# Varying a minibinder against maltose O-acetyltransferase

The target was maltose O-acetyltransferase from Bacteroidales.

Target sequence: MNETKKDIIKMMRNGEPVSMADPDYATAAAVIAETWKKCEEINCVPNSFAELHDVIVEKLGIALPKSSNIVQPFHIDMASGLEIGENVFINYNCSMMSCGGIIIEDNVQIGPNVMLVTTNHDFTKREWVLHKPITIKKGAWIGGRSLILPGVTIGKNAVVAGGAVVTKDVEPNTIVGGNPAKVIKRL

Starting binder: SSAESYSLLLQQILYGATLFFSGEDDDEKAISLEEFESMMDQVKDEVLAEVYERVRNQFVAFAKEFSSSPDGALDLLEFWRFMQQLRDQ

Predicted structure:
């Protein structure tokens, strides 16, 4: 065929609007579905921390450093969208909607039931999706049950208190909390 | 090995601590030595005893110098700093 096929995954990562009605969307949809299937395969089998790391690398193909781990159960939309540094610990029941790109730098700790969301829909054209990346900078601590919205950067050594809904960037060396999250204290 | 024991203890500590500090009152809570030991005890039979004691003693030493609590418990910020020190060795 002489028509140009869109690289939907690259468009998602670049924040370009993508229509789920586009025939080329099927490539991204297939990757997302396969990734979910792999997550379910992992989640249905108990693993020790050591086993879990190796199973994640094998089944999902994420370049997860040996010093880092993601506790089951978890869900990830797209393995290629998730970059994880050294000494990262992500507790159980976390959801990482990673099509827009999620970068988790060294020494980040994430509590249970945290949701990192890079996907949103256009409010007037519901089949259109928009992605904005999340970056969690070195040494940050994300309290359990927090929600991090598309496009947010959590600054170096920042602390997100448990239960927070983070709608805007968090400055380095601050503690934020609440819904919407606001600065509680400067470190 | 010592490295394997240390890695397992660290992960078990982070598992427990990120669960402990997951609520709305995180700035009102502190991890006591007893709670810290309870986290590590989950894997006590899977780690070298000397590594277990070394990590326990690091908590005690850090708490003695830096805890704002008379019983040596570490609040969220103190514990976060303790974890940074623990990983830097």
């Amino acid at each position: 065929m002489n028509e140009t096929k869109k690289d939907i995954i690259k468009m998602m990562r670049n924040g370009e609007p993508v229509s789920m009605a586009d025939p080329d969307y099927a490539t991204a949809a297939a990757v997302i579905a396969e990734t979910w299937k792999k997550c379910e395969e992992i989640n249905c089998v108990p693993n020790s921390f050591a086993e879990l790391h190796d199973v994640i690398v094998e089944k999902l193909g994420i370049a997860l450093p040996k010093s880092s781990n993601i506790v089951q159960p978890f869900h990830i939309d797209m393995a290629s969208g998730l970059e994880i540094g050294e000494n990262v610990f992500i507790n159980y029941n976390c959801s990482m909607m990673s099509c827009g790109g999620i970068i988790i730098e060294d020494n980040v700790q994430i509590g249970p039931n945290v949701m990192l969301v890079t996907t949103n829909h256009d409010f007037t054209k519901r089949e259109w999706v928009l992605h904005k990346p999340i970056t969690i900078k070195k040494g940050a601590w994300i309290g359990g049950r927090s929600l991090i919205l598309p496009g947010v950067t959590i600054g170096k050594n920042a602390v997100v208190a448990g239960g927070a809904v983070v709608t805007k960037d968090v400055e380095p060396n601050t503690i934020v909390g609440g819904n919407p999250a606001k600065v509680i204290k400067r470190l | 090995s010592s490295a394997e024991s240390y890695s397992l203890l660290l992960q078990q500590i982070l598992y427990g601590a990120t669960l402990f500090f997951s609520g709305e009152d995180d700035d009102e809570k502190a991890i006591s030595l007893e709670e810290f030991e309870s986290m590590m005890d989950q894997v006590k039979d899977e780690v070298l005893a000397e590594v277990y004691e070394r990590v326990r003693n690091q908590f005690v030493a850090f708490a003695k110098e830096f805890s704002s609590s008379p019983d040596g418990a570490l609040d969220l910020l103190e514990f976060w700093r303790f974890m940074q020190q623990l990983r830097d060795q």

The structures and the effects on binding were all predicted by computation, not measured.

## Round 1

The starting binder, the first reference, received L14->R and R87->N. In helix 1, L14 lay against target F89 and Q109, while R87 in helix 4 hydrogen-bonded to the backbone of target N87 and N107.

Versus the reference, this variant was predicted to be the far stronger binder, and it became the new reference. R14 kept the leucine's contacts and added hydrogen bonds to target N87 and the target S67 backbone. Binder N87 bonded to target N87 through its own backbone. A long, positively charged residue at 14 may suit this partly polar patch, but neither mutation was tested alone.

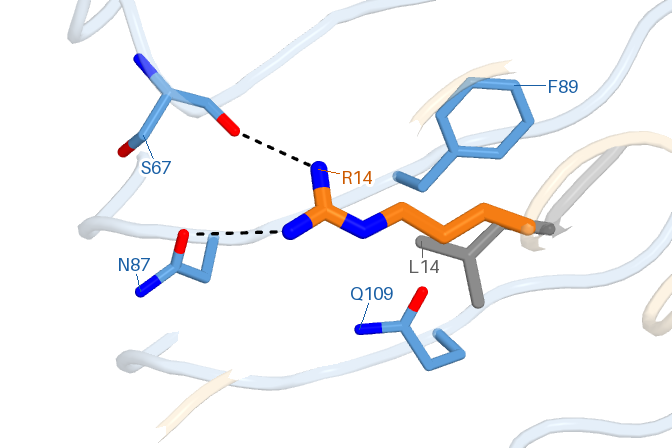
L14->R with target S67, N87, F89 and Q109, showing the old side chain in gray, the new one in orange and the target residues in blue. Only one of the repeated predictions is pictured each time, with dashes for its possible hydrogen bonds; the text counts only contacts that most of the models share.

## Round 2

Q11->E changed a helix 1 glutamine that touched target F49 and hydrogen-bonded to target N69.

The mutation made predicted binding little different and was not kept. E11 retained both interactions and reached target F89, while binder Y15 lost touch with target V71. Glutamate has nearly the shape of glutamine and also accepts hydrogen bonds, which probably let it stand in.

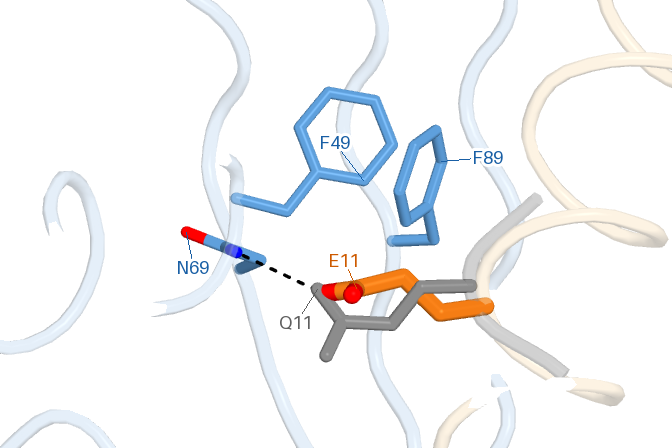
Q11->E beside target F49, N69 and F89.

## Round 3

Q11->Y put an aromatic ring where the same glutamine met target F49 and N69.

Once it was made, the modelled interaction was undermined, so Q11 stayed. Y11 touched target F49, N69 and F89 but made no hydrogen bond, and binder R14 lost its hydrogen bonds too. The ring may have crowded its neighbours, since binder Y15 also parted from target F49.

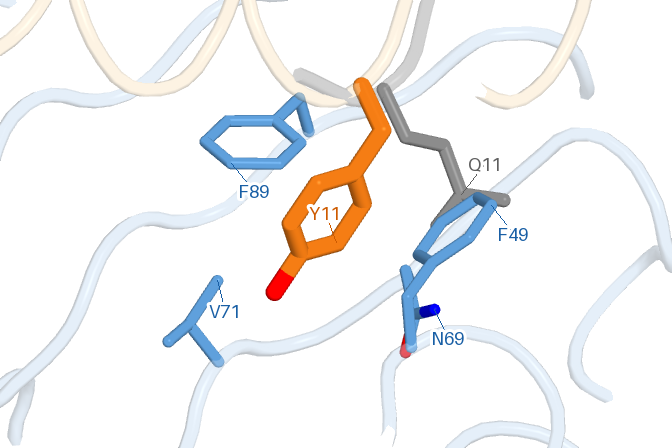
Q11->Y among target F49, N69, V71 and F89.

## Round 4

S2->D, T18->Q and N57->D came together. T18 in helix 1 hydrogen-bonded to target N91 and touched target I110 and W141. S2 in helix 1 and N57 in helix 3 had no lasting contact with the target.

Against the reference, the variant was predicted to bind far more weakly and was dropped. Neither aspartate engaged the target. Q18 touched target G111 and W141 without the hydrogen bond, and binder S22 left target P112. Glutamine was plausibly too long for threonine's place, although the added charges may also have mattered.

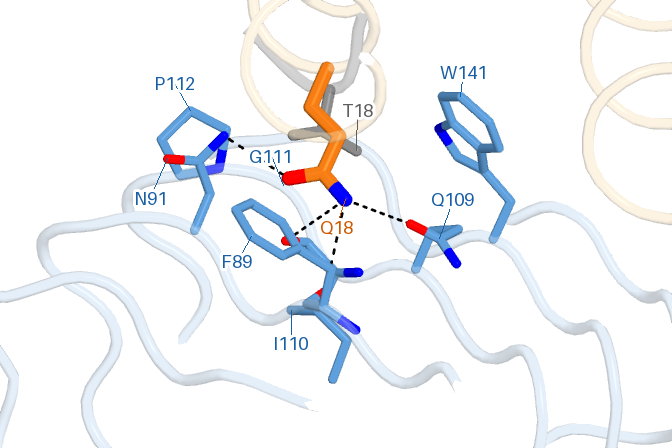
T18->Q with target N91, I110, G111, P112 and W141.

## Round 5

L76->Y enlarged a helix 4 leucine that rested on target W141.

This made computed binding much weaker, and the leucine was retained. Y76 reached target V159 as well as W141. That tryptophan gained binder M83 as a neighbour but lost binder F21, suggesting that the bulky, rigid tyrosine disturbed the packing around it.

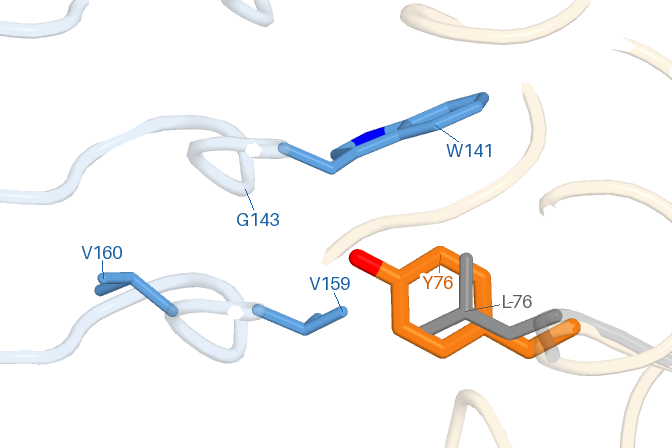
L76->Y near target W141, G143, V159 and V160.

## Round 6

D27->L replaced a loop aspartate that had no stable partner on the target.

With the mutation in place, the predicted interaction was strengthened, and the variant became the reference. L27 settled against target I184, and binder D26 hydrogen-bonded to the target G162 backbone. Leucine probably suited this nonpolar strand surface better than a carboxylate, which prefers water.

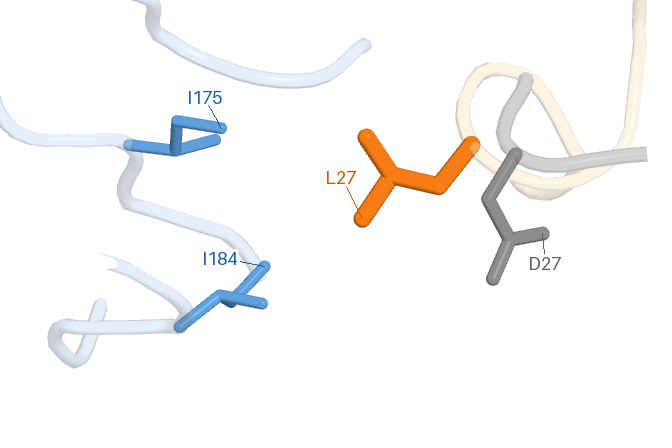
D27->L beside target I175 and I184.

## Round 7

Q12->I and Y15->L both altered helix 1. Q12 only grazed target F49, whereas Y15 spanned target F49, V71, F89, N91 and Y92.

Compared with the reference, this was predicted to be the weaker binder, and it was set aside. I12 leaned on target F49, and L15 kept most of the tyrosine's partners and its backbone hydrogen bond to target N91. Binder R14, however, lost its bond to target N87 and its contact with target Q109. Leucine may have filled the aromatic site less well, though its effect was not isolated.

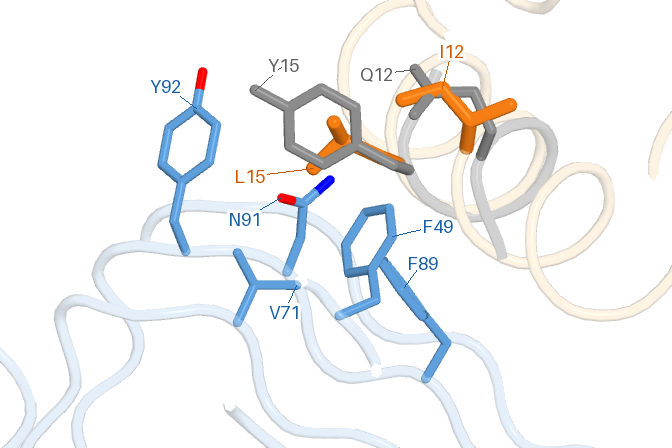
Y15->L and Q12->I with target F49, V71, F89, N91 and Y92.

## Round 8

L27->F enlarged the loop residue touching target I184.

It left predicted binding about the same, so L27 remained. F27 extended to target A161 and I175, while binder L77 lost its contact with target I175. The patch seemed to accept different hydrophobic shapes without rewarding extra size.

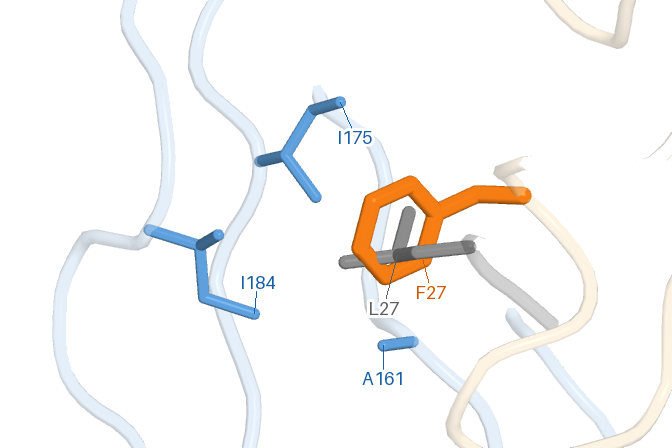
L27->F near target A161, I175 and I184.

## Round 9

Q84->E added a charge in helix 4, where the glutamine brushed target N107 and G139.

After this mutation, the computed interaction was roughly preserved, and the reference stood. E84 only skimmed target N157, and binder L27 shifted from target I184 to I175. Position 84 was probably too peripheral for the charge to matter much.

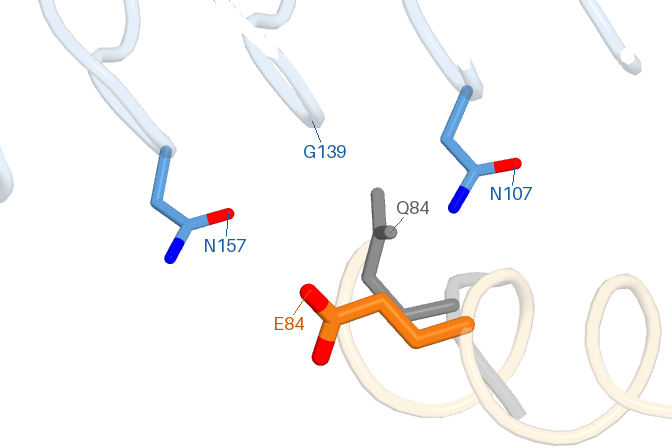
Q84->E with target N107, G139 and N157.

## Round 10

R14->G and N87->S trimmed helices 1 and 4. R14 hydrogen-bonded to target S67 and N87 and lay along target F89 and Q109. Binder N87 also bonded to target N87.

Versus the reference, the variant was expected to bind more weakly and was discarded. G14 and S87 hardly reached the target, and the hydrogen bonds were gone. Lost packing was a likely cause, perhaps compounded by glycine's tendency to loosen helices.

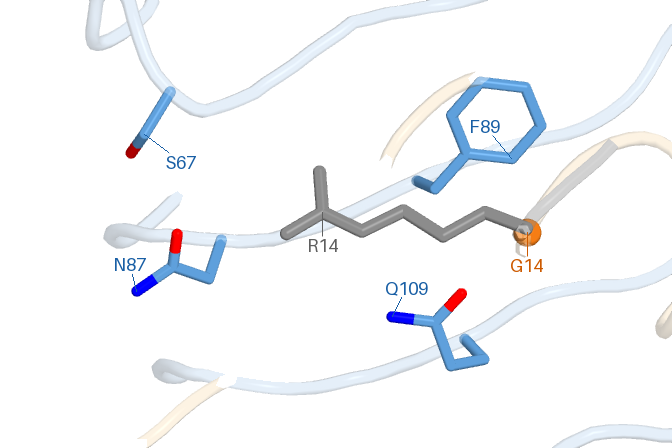
R14->G beside target S67, N87, F89 and Q109.

## Round 11

Y15->Q was paired with L77->F. Y15 sat in the target's aromatic cluster, and L77 in helix 4 touched target I175 and L187.

The pair made modelled binding weaker and was not carried forward. Q15 kept target F49, F89 and the backbone bond to target N91, but lost target V71 and Y92. F77 touched only target L187. As in round 7, losing the ring at 15 was a plausible cause, but a second mutation again clouded the comparison.

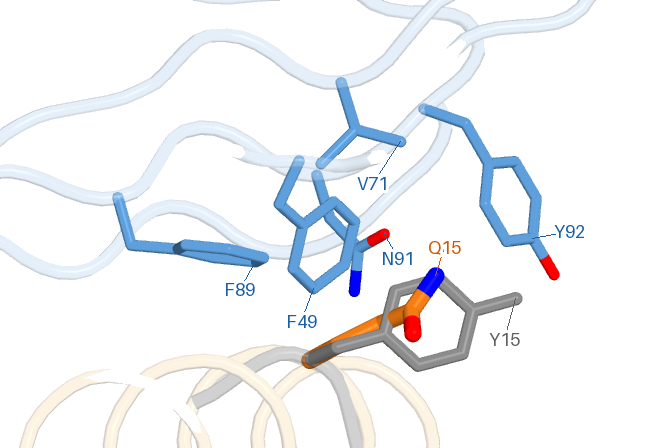
Y15->Q among target F49, V71, F89, N91 and Y92.

## Round 12

D26->S and Q84->H changed a loop residue bonded to the target G162 backbone and the helix 4 glutamine near target N107 and G139.

Once both were made, the predicted interaction stayed much as in the reference, which was retained. S26 kept the bond, and H84 added one to the target G139 backbone. An exposed hydrogen bond may gain little because it replaces one with water.

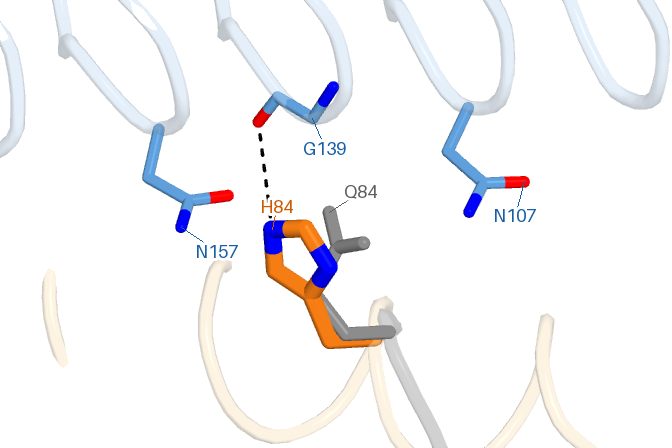
Q84->H near target N107, G139 and N157.

## Round 13

S7->R accompanied W80->M. S7 in helix 1 had no regular target contact. W80 in helix 4 touched target W141 and N157 and hydrogen-bonded to the target G139 backbone.

Relative to the reference, this variant was the stronger predicted binder and took its place. R7 reached target K66, M80 lay against target W141 and V159, and binder Q84 bonded to target N107. Flexible methionine may have fitted the nonpolar surface better. The like-charged contact at R7 offered no obvious explanation, but either mutation could have contributed.

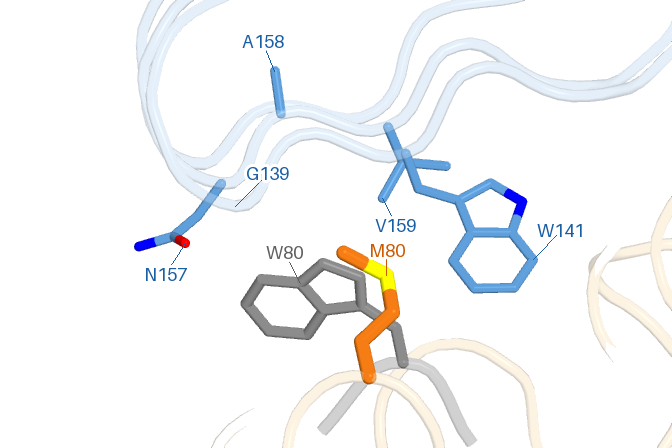
W80->M with target G139, W141, N157 and V159.

## Round 14

S22->Q lengthened a loop serine touching target P112, while M80->A shortened the methionine on target W141 and V159.

Together they weakened predicted binding, and neither was kept. Q22 still touched target P112 and added a backbone bond to target G144. A80 no longer reached target V159, and binder D26 lost its bond to target G162. Alanine may have left a gap, though strain in the loop was also possible.

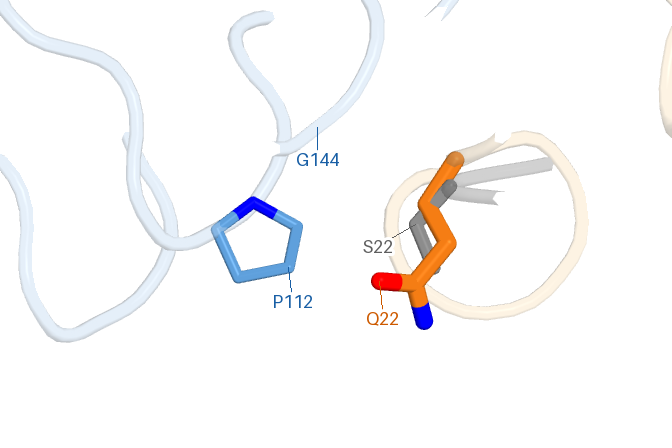
S22->Q beside target P112 and G144.

## Round 15

A17->K and L77->D introduced charges in helices 1 and 4. A17 lay at the edge of target W141, and L77 rested on target I175 and L187.

With these mutations, the modelled interaction was severely undermined, and the reference held. K17 pressed on target W141, D77 kept only target L187, and binder D26 lost its bond to target G162. Placing charges against nonpolar side chains probably carried a heavy cost in shedding water, though each mutation's share was unknown.

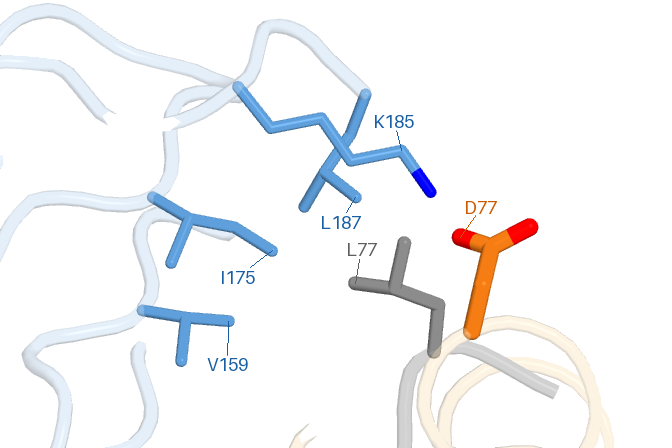
L77->D with target V159, I175, K185 and L187.

## Round 16

R14->K in helix 1 joined D26->M and L27->I in the loop. R14 bonded to target S67 and N87 while touching target F89 and Q109. D26 bonded to target G162, and L27 now touched target A161 and I175.

Versus the reference, the variant was predicted to bind more strongly, and it became the reference. K14 kept target F89 and Q109 without arginine's hydrogen bonds, M26 spread over target W141, G143 and A161, and I27 touched target I175. Binder A17 and the binder F21 backbone also engaged target W141. Added nonpolar packing may have outweighed the lost bonds, but no single mutation could be credited.

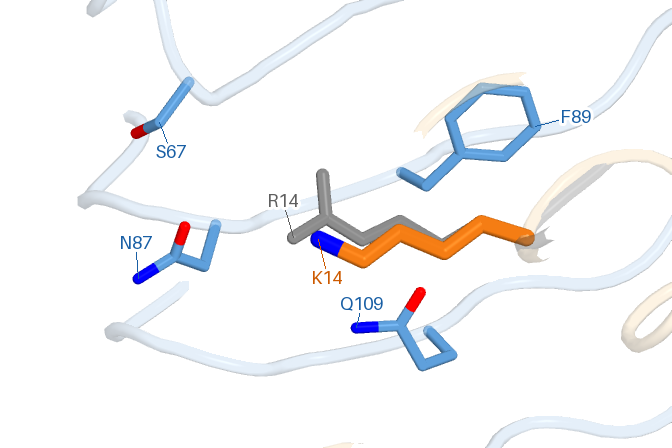
R14->K near target S67, N87, F89 and Q109.

## Round 17

Q11->S and Q12->M changed neighbours in helix 1. Q11 touched target F49 and F89 and hydrogen-bonded to target N69, while Q12 just reached target F49.

They made essentially no difference to computed binding and were not adopted. S11 kept the hydrogen bond, and both new residues touched target F49. Together with rounds 2 and 3, this suggested that bonding to target N69 mattered more than side-chain length at position 11.

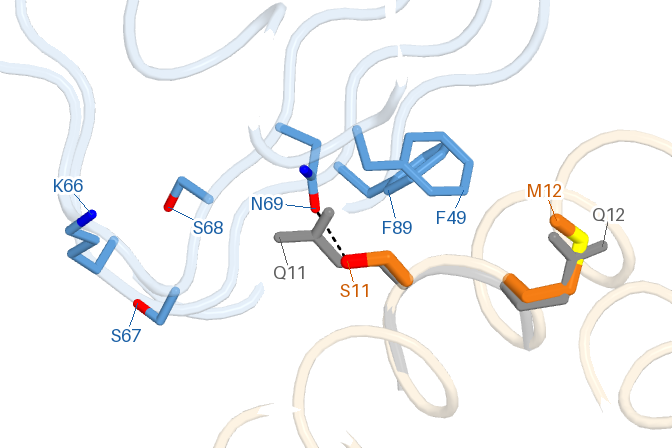
Q11->S and Q12->M with target F49, N69 and F89.

## What the target wants from a binder

The best design came from round 16 and was predicted to bind far more strongly than the start. Its net mutations were S7->R, L14->K, D26->M, D27->I, W80->M and R87->N.

Final binder: SSAESYRLLLQQIKYGATLFFSGEDMIEKAISLEEFESMMDQVKDEVLAEVYERVRNQFVAFAKEFSSSPDGALDLLEFMRFMQQLNDQ

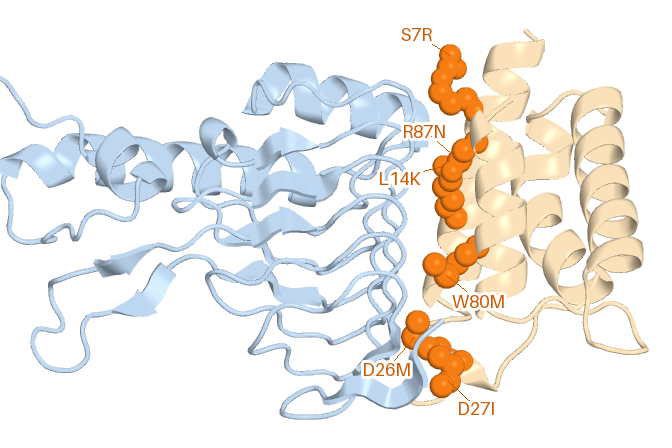
The whole final complex, with the target in pale blue, the binder in pale orange and the side chains that differ from the start as orange spheres.

Along binder helix 1, the predictions favored a polar residue at 11 able to bond to target N69, and a long lysine or arginine at 14 across target F89 and Q109. They also favored keeping tyrosine at 15 among target F49, F89 and Y92, and threonine at 18 bonded to target N91.

Around target W141, they favored close nonpolar packing from binder F21, M26, L76, F79 and M80. Binder position 27 did best with a hydrophobic side chain facing target I175 or I184, and 77 with leucine against target L187. Binder R7 and N87 came with improved variants, whereas position 84 tolerated different polar residues.

The predictions argued against tyrosine at 11 or 76, glutamine at 18, charges at 17 and 77, losing the ring at 15, and very small residues at 14 or 80. The lessons at 11, 27 and 76 rested on single mutations, while most others were inferred from combined changes and remained less certain.